# Design review: an antibody Fv against ribosomal protein L25

The target is ribosomal protein L25, also called general stress protein Ctc, from Dethiosulfovibrionaceae. The sequence used may represent a single domain. The site spans a largely hydrophobic patch of strands, the start of a helix and neighboring loops rich in charged side chains.

Target sequence: MSENVKIILEARNETGKEVCGRLRRQGCLPVVVYGPGMKEPLLAKTDAKAAEAYLVGDFKSCQYDVTLPCGTVKTCSIKSAAKNHGTDQLLHIDFYCAE

Starting Fv, VH and VL: VH: EVQLVQSGAEVKKPGSSVKVSCKASGGSDDWYIISWVRQAPGQGLEWMGGILSLIDTTNYAQKFQGRVTITADESTSTAYMELSSLRSEDTAVYYCARRDLFGPDGIDSWGQGTLVTVSS VL: NFMLTQPHSVSESPGKTVTISCTRSSGNIIFYSVYWYQQRPGSAPTTVIYREDKRPSGVPDRFSGSIDSSSNSASLTISGLKTEDEADYYCQSSDESGLYQVFGGGTKLTVL

The predicted pose of the binder on its target:
């Protein structure tokens, strides 16, 4: 039995010039999702602690079952995971969802 | 509201390159798309390519693949479009446009345009 | 690869209504975002409709957008035409990634 790691994304209602900074201070990580079948890239958020757990090892070669805010589950890969080189704090995650 | 200011007009010789800048002010630290669109005299809008911020994912129109390079420098809030091997047919006004993905209603902000004239 | 086809020109009298079509050559248009831009001579384009039928703040409510899946087209409708509406109008849509964009050929609106 081989199941992909499951990730739940939350809708974002936060706005403003420093919105991503505020999300991080609230313990959340900004996320973008893009790929086939999406009209436009989707902005979301996820729990920052949970993200640390799946961003280990060779995470770019993994596939993930990502639950979008609408409830749809897509199979995605992590295109990139940015972090502050000085503090090692995660800044954002980018999911590419082929289907 | 995001405002985009582009570099000034340029006159170029065939075979050379041009690099147009597009500086944003008033934007957020969230994702956005920068598109480069040109308009030859008396012609319509032609999409050249774009870049999704923060991960620098680029897409180029097939017509310009191999001649155009789009980059972004987040530290200066400036995007760039470089077009190489210029020909007289590349004479056009070059626009940058920014679509904030979570900003007010997905409205594009447009730069003022940069005239590039390619003449021998 | 797809194309967006617009009529080259349309004209109508002040106070009347005009509709500008934008037909997508492949892929069902309901699955792609559609934007409309107005461009007056010598100016950069401005958005008059975003995401099919939404109007930016400051755009008069006589501008409206719609989608017709049976003809695979989008439409920009301008009611109560004013001479200031005389401009070029462009539709824009994207491929399945949402990142690759295509503009229609543009429509010159004349108000006479």
């Amino acid at each position: 039995m081989s199941e992909n790691v499951k990730i739940i994304l939350e809708a974002r209602n936060e706005t403003g010039k420093e919105v991503c900074g505020r999300l991080r201070r609230q313990g959340c990580l900004p996320v973008v999702v893009y790929g086939p079948g999406m009209k436009e890239p989707l902005l979301a958020k996820t729990d920052a602690k949970a993200a640390e757990a799946y961003l280990v090892g060779d995470f770019k070669s993994c596939q993930y079952d990502v639950t979008l805010p609408c409830g749809t589950v897509k199979t995605c890969s992590i295109k990139s995971a940015a972090k502050n080189h000085g503090t090692d704090q995660l800044l954002h995650i980018d999911f590419y969802c082929a289907e | 509201e995001v405002q985009l200011v582009q570099s000034g007009a340029e006159v170029k010789k065939p075979g050379s390159s041009v690099k147009v800048s597009c500086k944003a002010s008033g934007g957020s630290d969230d994702w956005y798309i920068i598109s480069w669109v040109r308009q030859a005299p008396g012609q319509g809008l032609e999409w050249m390519g774009g870049i999704l911020s923060l991960i620098d994912t680029t897409n180029y129109a097939q017509k310009f693949q191999g001649r155009v390079t789009i980059t972004a420098d987040e530290s200066t809030s400036t995007a760039y479009m470089e077009l190489s091997s210029l020909r007289s047919e590349d004479t056009a006004v070059y626009y940058c446009a920014r679509r904030d993905l979570f900003g007010p209603d997905g409205i594009d902000s447009w730069g003022q345009g940069t005239l590039v004239t390619v003449s021998s | 690869n797809f194309m967006l086809t617009q009529p080259h020109s349309v004209s109508e009298s002040p106070g009347k209504t005009v509709t500008i079509s934008c037909t997508r050559s492949s892929g069902n248009i309901i699955f792609y975002s559609v934007y409309w831009y107005q461009q007056r001579p010598g100016s950069a384009p401005t958005t008059v409709i975003y995401r099919e039928d939404k109007r930016p703040s400051g755009v008069p409510d006589r501008f409206s957008g719609s989608i017709d899946s049976s003809s695979n087209s989008a439409s920009l409708t301008i009611s109560g035409l004013k001479t200031e509406d005389e401009a070029d109008y462009y539709c824009q849509s994207s491929d399945e990634s949402g990142l690759y964009q295509v503009f229609g050929g543009g429509t010159k609106l004349t108000v006479l």

All structures and binding outcomes here come from computation, and none is measured. Numbering runs sequentially along each chain rather than following an antibody scheme.

In the starting model, VH CDR-H1 meets the target helix at V19, C20 and G21 and the strands around V32 and H92. CDR-H2 covers target Y34, CDR-H3 lies against target P41 and L43, and VL faces the loop carrying target K39 and E40. Each mutant is compared with the parent sequence, meaning the best design at that point.

## VH I to Y at position 55 and F to H at position 102

VH I55 in CDR-H2 rests against target Y34 and D94, while VH F102 in CDR-H3 lies along target R12 through T15 and L43. With both substitutions, predicted affinity decreases sharply.

The mutant has no reliable modelled pose. Tyrosine may be too bulky, or histidine too polar, but their effects cannot be separated.

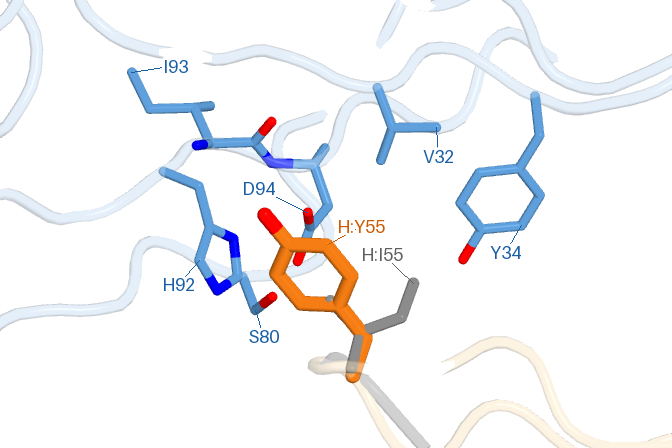
VH I to Y at position 55, overlaid on the parent pose, with the old side chain gray, the new one orange and target residues including Y34 and D94 blue. The close-ups each come from a single predicted structure, whose polar contacts are dashed; only those that persist from model to model count as bonds in the text.

## VH L to M at position 101

VH L101 in CDR-H3 makes hydrophobic contact with target P41 and L43. Methionine is strongly disfavored by the calculation.

The Fv can no longer be placed with confidence. Since both side chains are nonpolar, the likely difference is shape: branched leucine may fit this surface better than a longer, more flexible chain.

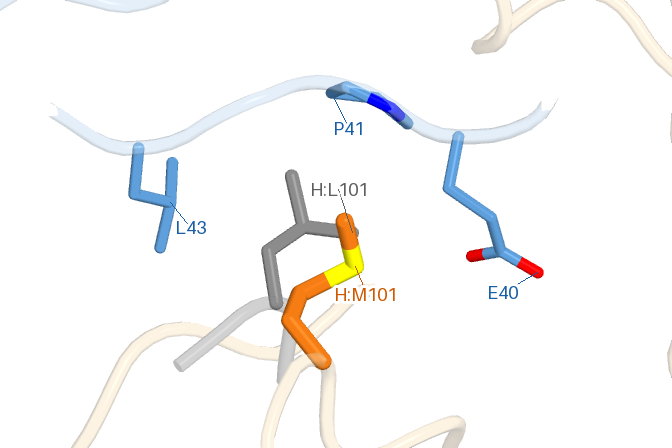
VH L to M at position 101, beside target E40, P41 and L43.

## VH D to I at position 30

In CDR-H1, VH D30 forms a salt bridge with target R12 and touches target V19 and C20. Predicted affinity decreases greatly with isoleucine.

No dependable pose emerges. Isoleucine could in principle lie against the helix, but it cannot pair with arginine, which suggests that the charge matters here.

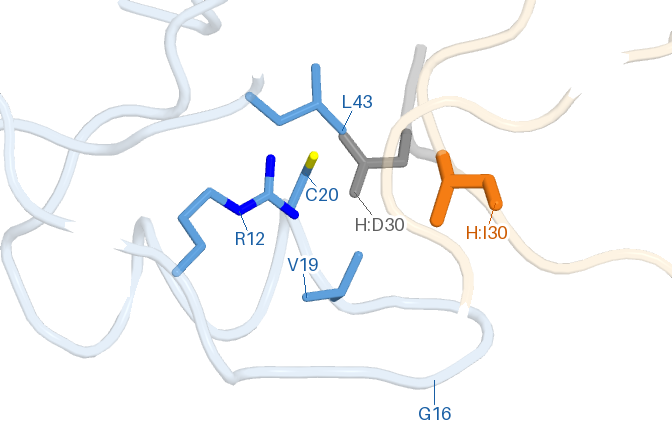
VH D to I at position 30, overlaid on the parent pose near target R12, V19 and C20.

## VH D to S at position 29

VH D29 hydrogen bonds to the backbone of target V19, C20 and G21, touches target E18, and shares a main-chain hydrogen bond with target K17. The calculation heavily disfavors serine.

The mutant's contacts are uncertain. Aspartate appears to cap the start of the helix, where exposed backbone NH groups suit a negative charge. Serine is shorter and neutral, and probably cannot serve the same groups.

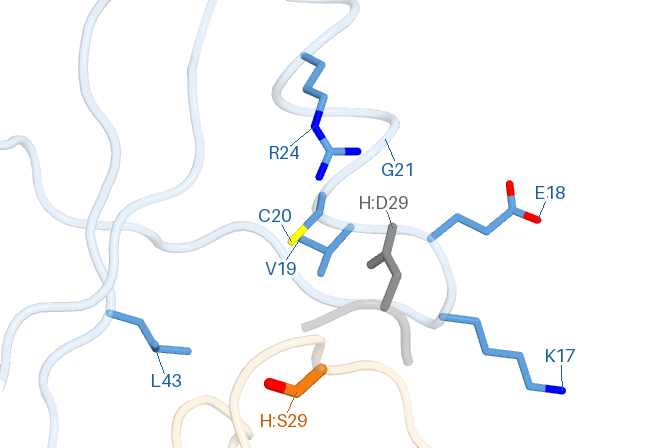
VH D to S at position 29, overlaid on the parent pose beside target K17 through G21.

## VH D to V at position 29

Valine replaces the same aspartate that bonds to the backbone of target V19 through G21. The result is a large decrease in predicted affinity.

Again the pose is unresolved. Valine's side chain cannot hydrogen bond, and together with serine it points to a need for the carboxylate.

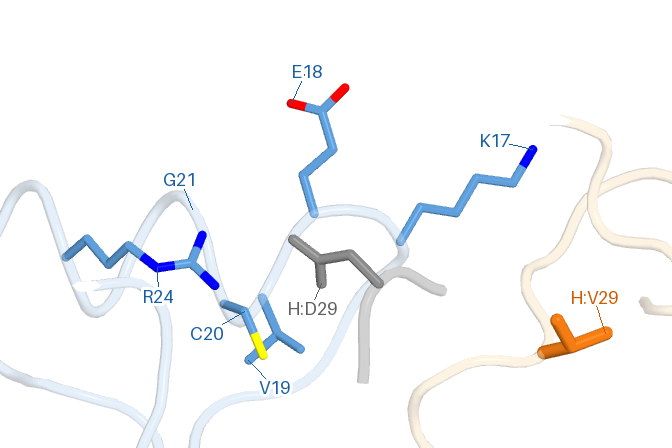
VH D to V at position 29, overlaid on the parent pose near target V19, C20 and G21.

## VH T to L at position 57

VH T57 in CDR-H2 hydrogen bonds to target Y34. With leucine, predicted affinity increases, and this mutant becomes the parent sequence.

VH L57 lies against the tyrosine instead. Covering an aromatic ring with a nonpolar side chain may be worth more than a hydrogen bond that water can also supply.

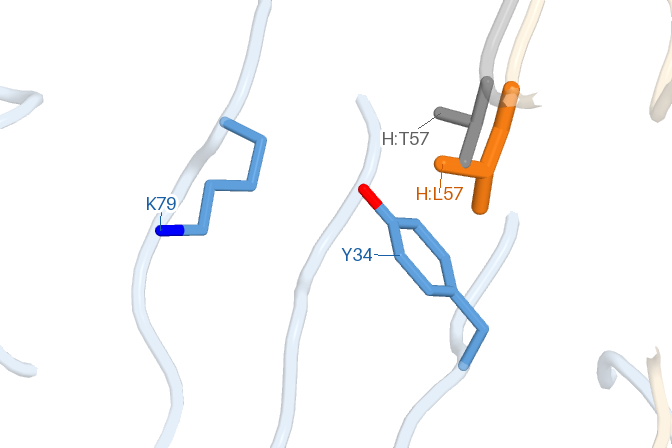
VH T to L at position 57, with target Y34 and K79.

## VL S to E at position 33

VL S33 in CDR-L1 sits against target E40 and hydrogen bonds to it. Glutamate is strongly disfavored by the calculation.

The model settles on no trustworthy arrangement. The substitution removes a small hydrogen bond donor and would put a larger, negative side chain beside target E40, so repulsion and crowding are both plausible.

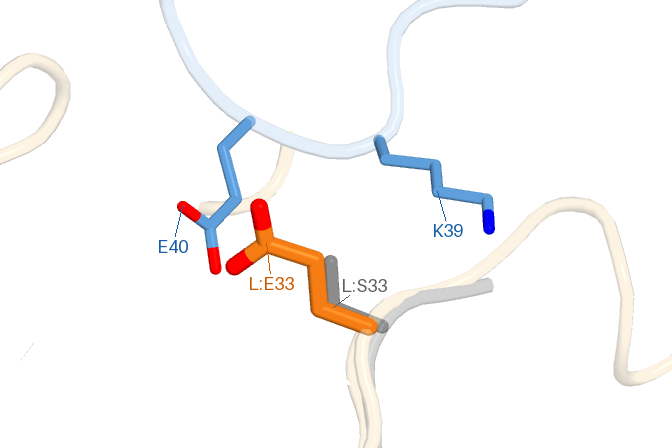
VL S to E at position 33, overlaid on the parent pose beside target K39 and E40.

## VH R to E at position 99

In the current parent sequence, VH R99 in CDR-H3 forms a salt bridge with target E40. Reversing its charge decreases predicted affinity steeply.

New contacts cannot be assigned reliably. As at VL position 33, an acid near target E40 probably turns attraction into repulsion.

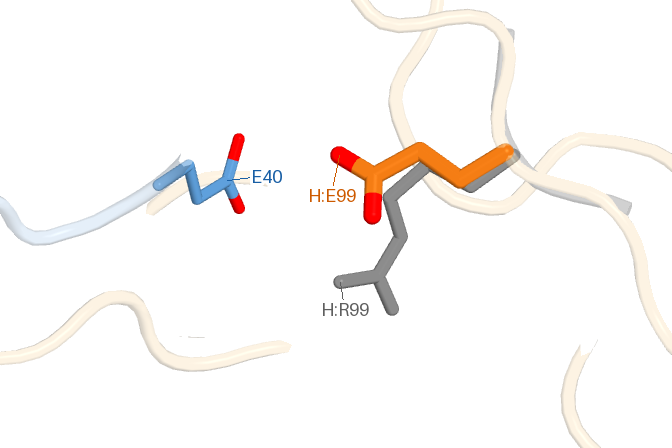
VH R to E at position 99, overlaid on the parent pose near target E40.

## VL I to F at position 30

VL I30 in CDR-L1 hydrogen bonds through its backbone to target K39. The calculation disfavors phenylalanine by a wide margin.

There is no convincing pose, and a backbone contact does not explain the side-chain preference. The ring might disturb the shape of CDR-L1.

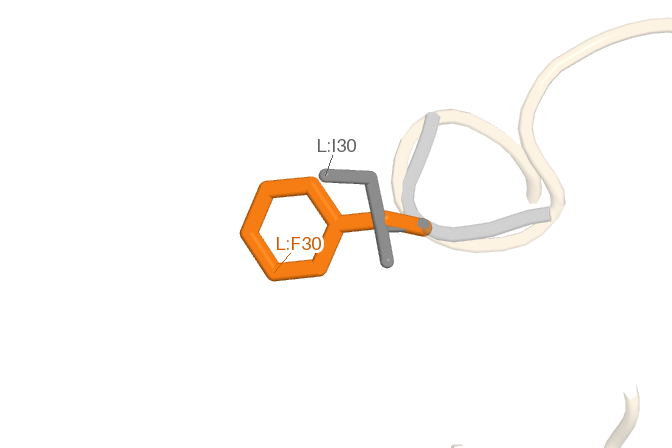
VL I to F at position 30, overlaid on the parent pose, with no target residue close enough to draw.

## VH W to I at position 31 and VL E to D at position 52

VH W31 in CDR-H1 covers target P30, V31, V32, L43 and H92. VL E52 in CDR-L2 forms a salt bridge with target K39. Predicted affinity decreases markedly for the double mutant.

Its placement on the target is uncertain. Isoleucine may leave the hydrophobic patch underfilled, and aspartate may fall short of the lysine, but this mutant does not distinguish the two.

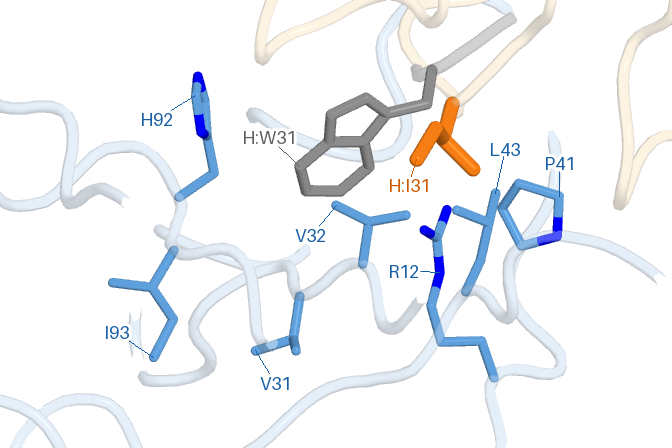
VH W to I at position 31, overlaid on the parent pose near target V31, V32, L43 and H92.

## VH F to G at position 102 and VL F to D at position 31

VH F102 now rests on target R12 and L43, while VL F31 in CDR-L1 only grazes target K39. The pair is strongly favored by the calculation, and both substitutions join VH L57 in the parent sequence.

VH G102 has only marginal contact with target L43, as does VL D31 with target K39, so direct contacts do not explain the gain. Glycine may let CDR-H3 relax, or aspartate may attract the lysine from a distance. Neither can be credited alone.

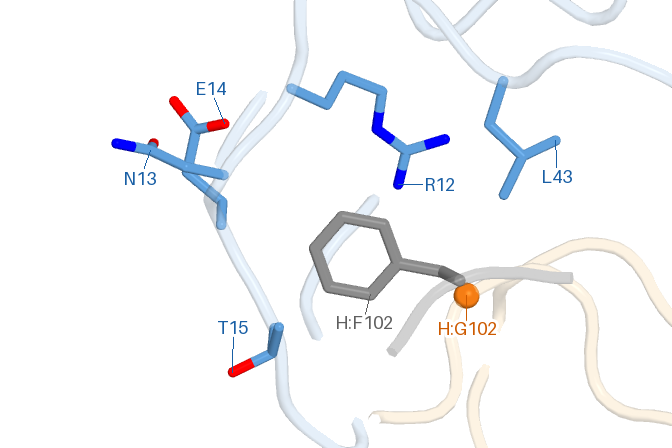
VH F to G at position 102, with target R12 through T15 and L43.

## VH G to R at position 26

VH G26 in CDR-H1 lies at the rim of the interface, just brushing target K17. Predicted affinity is essentially unchanged with arginine, and the parent sequence is kept.

VH R26 finds no lasting partner. VH S28 loses its contact with target K17, VH D29 its main-chain bond to that residue, and VH D30 its contact with target V19. These interactions seem to contribute little.

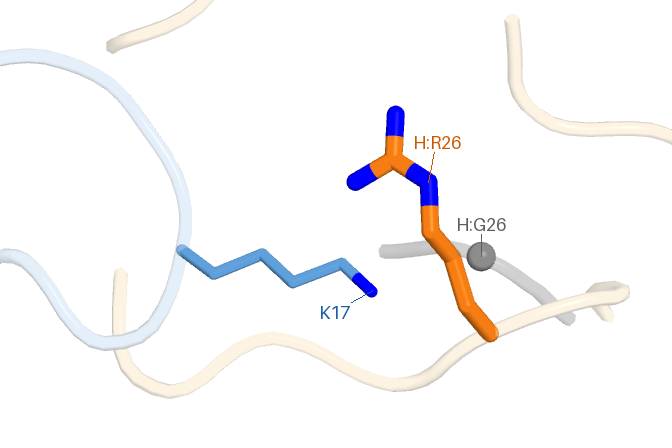
VH G to R at position 26, near target K17.

## VL Y to W at position 32

VL Y32 in CDR-L1 makes only glancing contact with target K39. Tryptophan increases predicted affinity and is carried into the parent sequence.

VL W32 lies against target K39, where its broader ring probably suits the lysine's aliphatic stem. VL S97 also gains a hydrogen bond to the backbone of target G35 and contact with target M38 and E40, while VH I33 leaves target P41. Some of the benefit may therefore come from a shift in how the Fv sits.

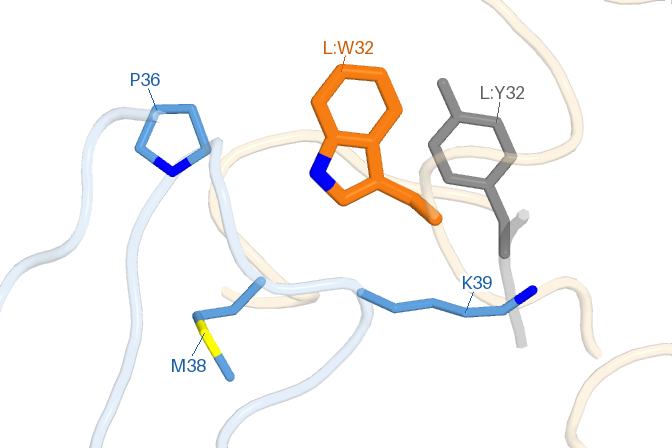
VL Y to W at position 32, with target P36, M38 and K39.

## VH W to I at position 31

This time VH W31, still spread over target P30, V31, V32, L43 and H92, is replaced alone. A large decrease in predicted affinity follows.

VH I31 reaches only target V32. Neighboring CDR-H1 contacts with target K17 and V19 also disappear, but the VH R26 mutant loses those without a clear penalty. The likelier cause is the loss of tryptophan's broad, flat surface.

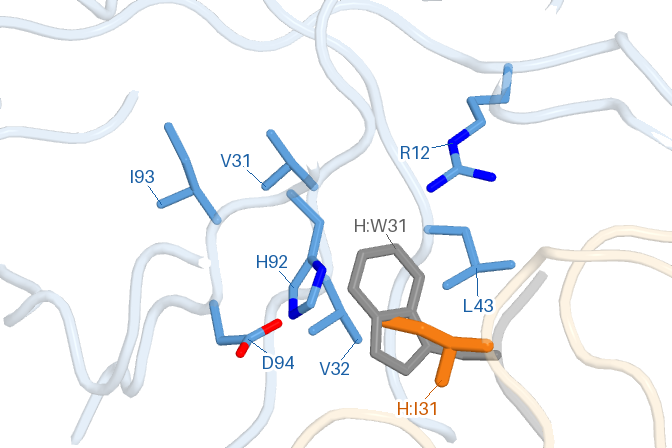
VH W to I at position 31, with target V31, V32, L43 and H92.

## VH R to Y at position 99

In this parent sequence, VH R99 scarcely reaches target E40. The calculation is indifferent to tyrosine, so arginine stays.

VH Y99 makes no persistent target contact. A positive charge thus appears dispensable in this background. The earlier glutamate result may reflect the added negative charge, although the parent sequences differ.

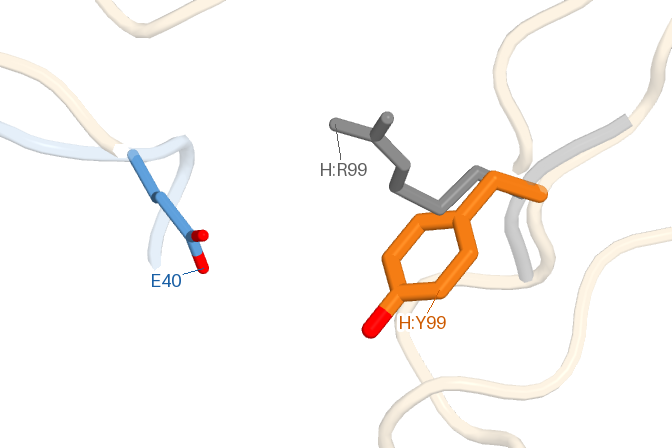
VH R to Y at position 99, near target E40.

## VL I to F at position 30 and E to L at position 52

Both original residues engage target K39, VL I30 through its backbone and VL E52 through a salt bridge. The combination is heavily disfavored by the calculation.

VL F30 keeps the backbone hydrogen bond, but VL L52 has no stable contact. Losing the salt bridge probably costs something, yet phenylalanine alone is disfavored in an earlier parent sequence, so either or both may be responsible.

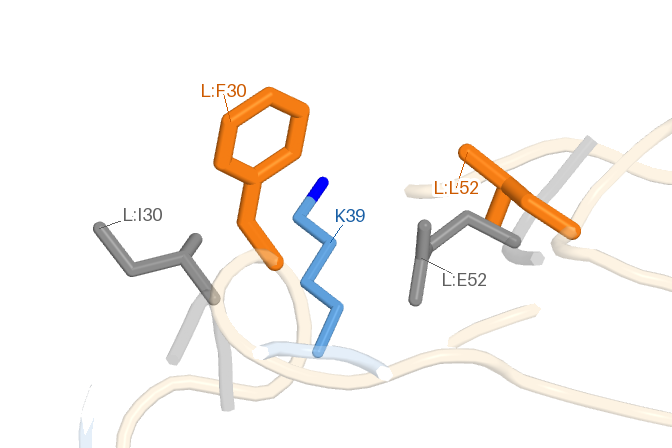
VL I to F at position 30 and E to L at position 52, with target K39.

## VL E to I at position 52

Here only VL E52, the salt bridge partner of target K39, is replaced. Predicted affinity decreases, and the parent sequence stands.

VL I52 hardly meets the lysine and cannot balance its charge. Every mutant lacking this glutamate is disfavored, consistent with a useful salt bridge, though only this one isolates the position.

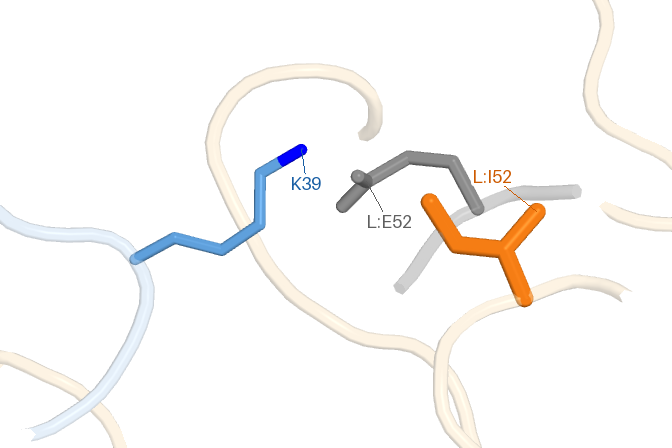
VL E to I at position 52, near target K39.

## The final design and what the predictions favor

The best design overall carries VH T to L at position 57, VH F to G at position 102, VL F to D at position 31 and VL Y to W at position 32. Its predicted affinity is far higher than that of the start, and its interface is modelled with confidence.

Final sequence: VH: EVQLVQSGAEVKKPGSSVKVSCKASGGSDDWYIISWVRQAPGQGLEWMGGILSLIDLTNYAQKFQGRVTITADESTSTAYMELSSLRSEDTAVYYCARRDLGGPDGIDSWGQGTLVTVSS VL: NFMLTQPHSVSESPGKTVTISCTRSSGNIIDWSVYWYQQRPGSAPTTVIYREDKRPSGVPDRFSGSIDSSSNSASLTISGLKTEDEADYYCQSSDESGLYQVFGGGTKLTVL

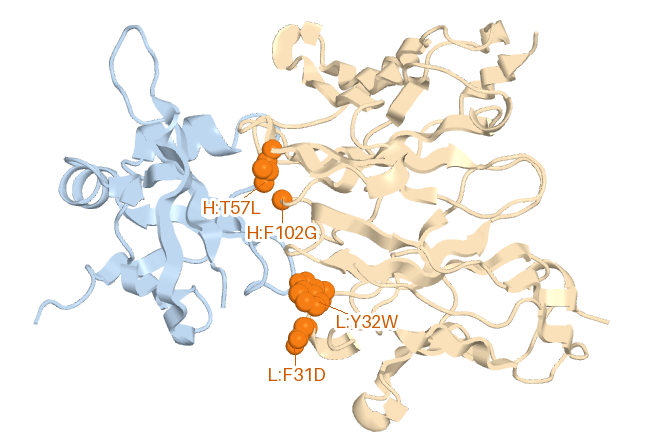
The whole final complex, with the target pale blue, the Fv pale orange and side chains that differ from the start as orange spheres.

On VH, the predictions favor aspartate at position 29 for the target helix backbone, aspartate at 30 for target R12, and tryptophan at 31 for the hydrophobic patch around target V32. Leucine suits both position 57, against target Y34, and position 101, against target P41 and L43.

On VL, they favor surrounding target K39 with tryptophan at position 32 and glutamate at 52, while a small donor, serine at 33, meets target E40. VH G102 and VL D31 are supported only as a pair. VH positions 26 and 99 tolerate arginine and tyrosine, respectively, without predicted gain.

The predictions argue against acids beside target E40, uncharged replacements for the acids at VH 29, VH 30 and VL 52, and a smaller aliphatic residue at VH 31. They also disfavor methionine at VH 101, phenylalanine at VL 30, and tyrosine at VH 55 combined with histidine at VH 102.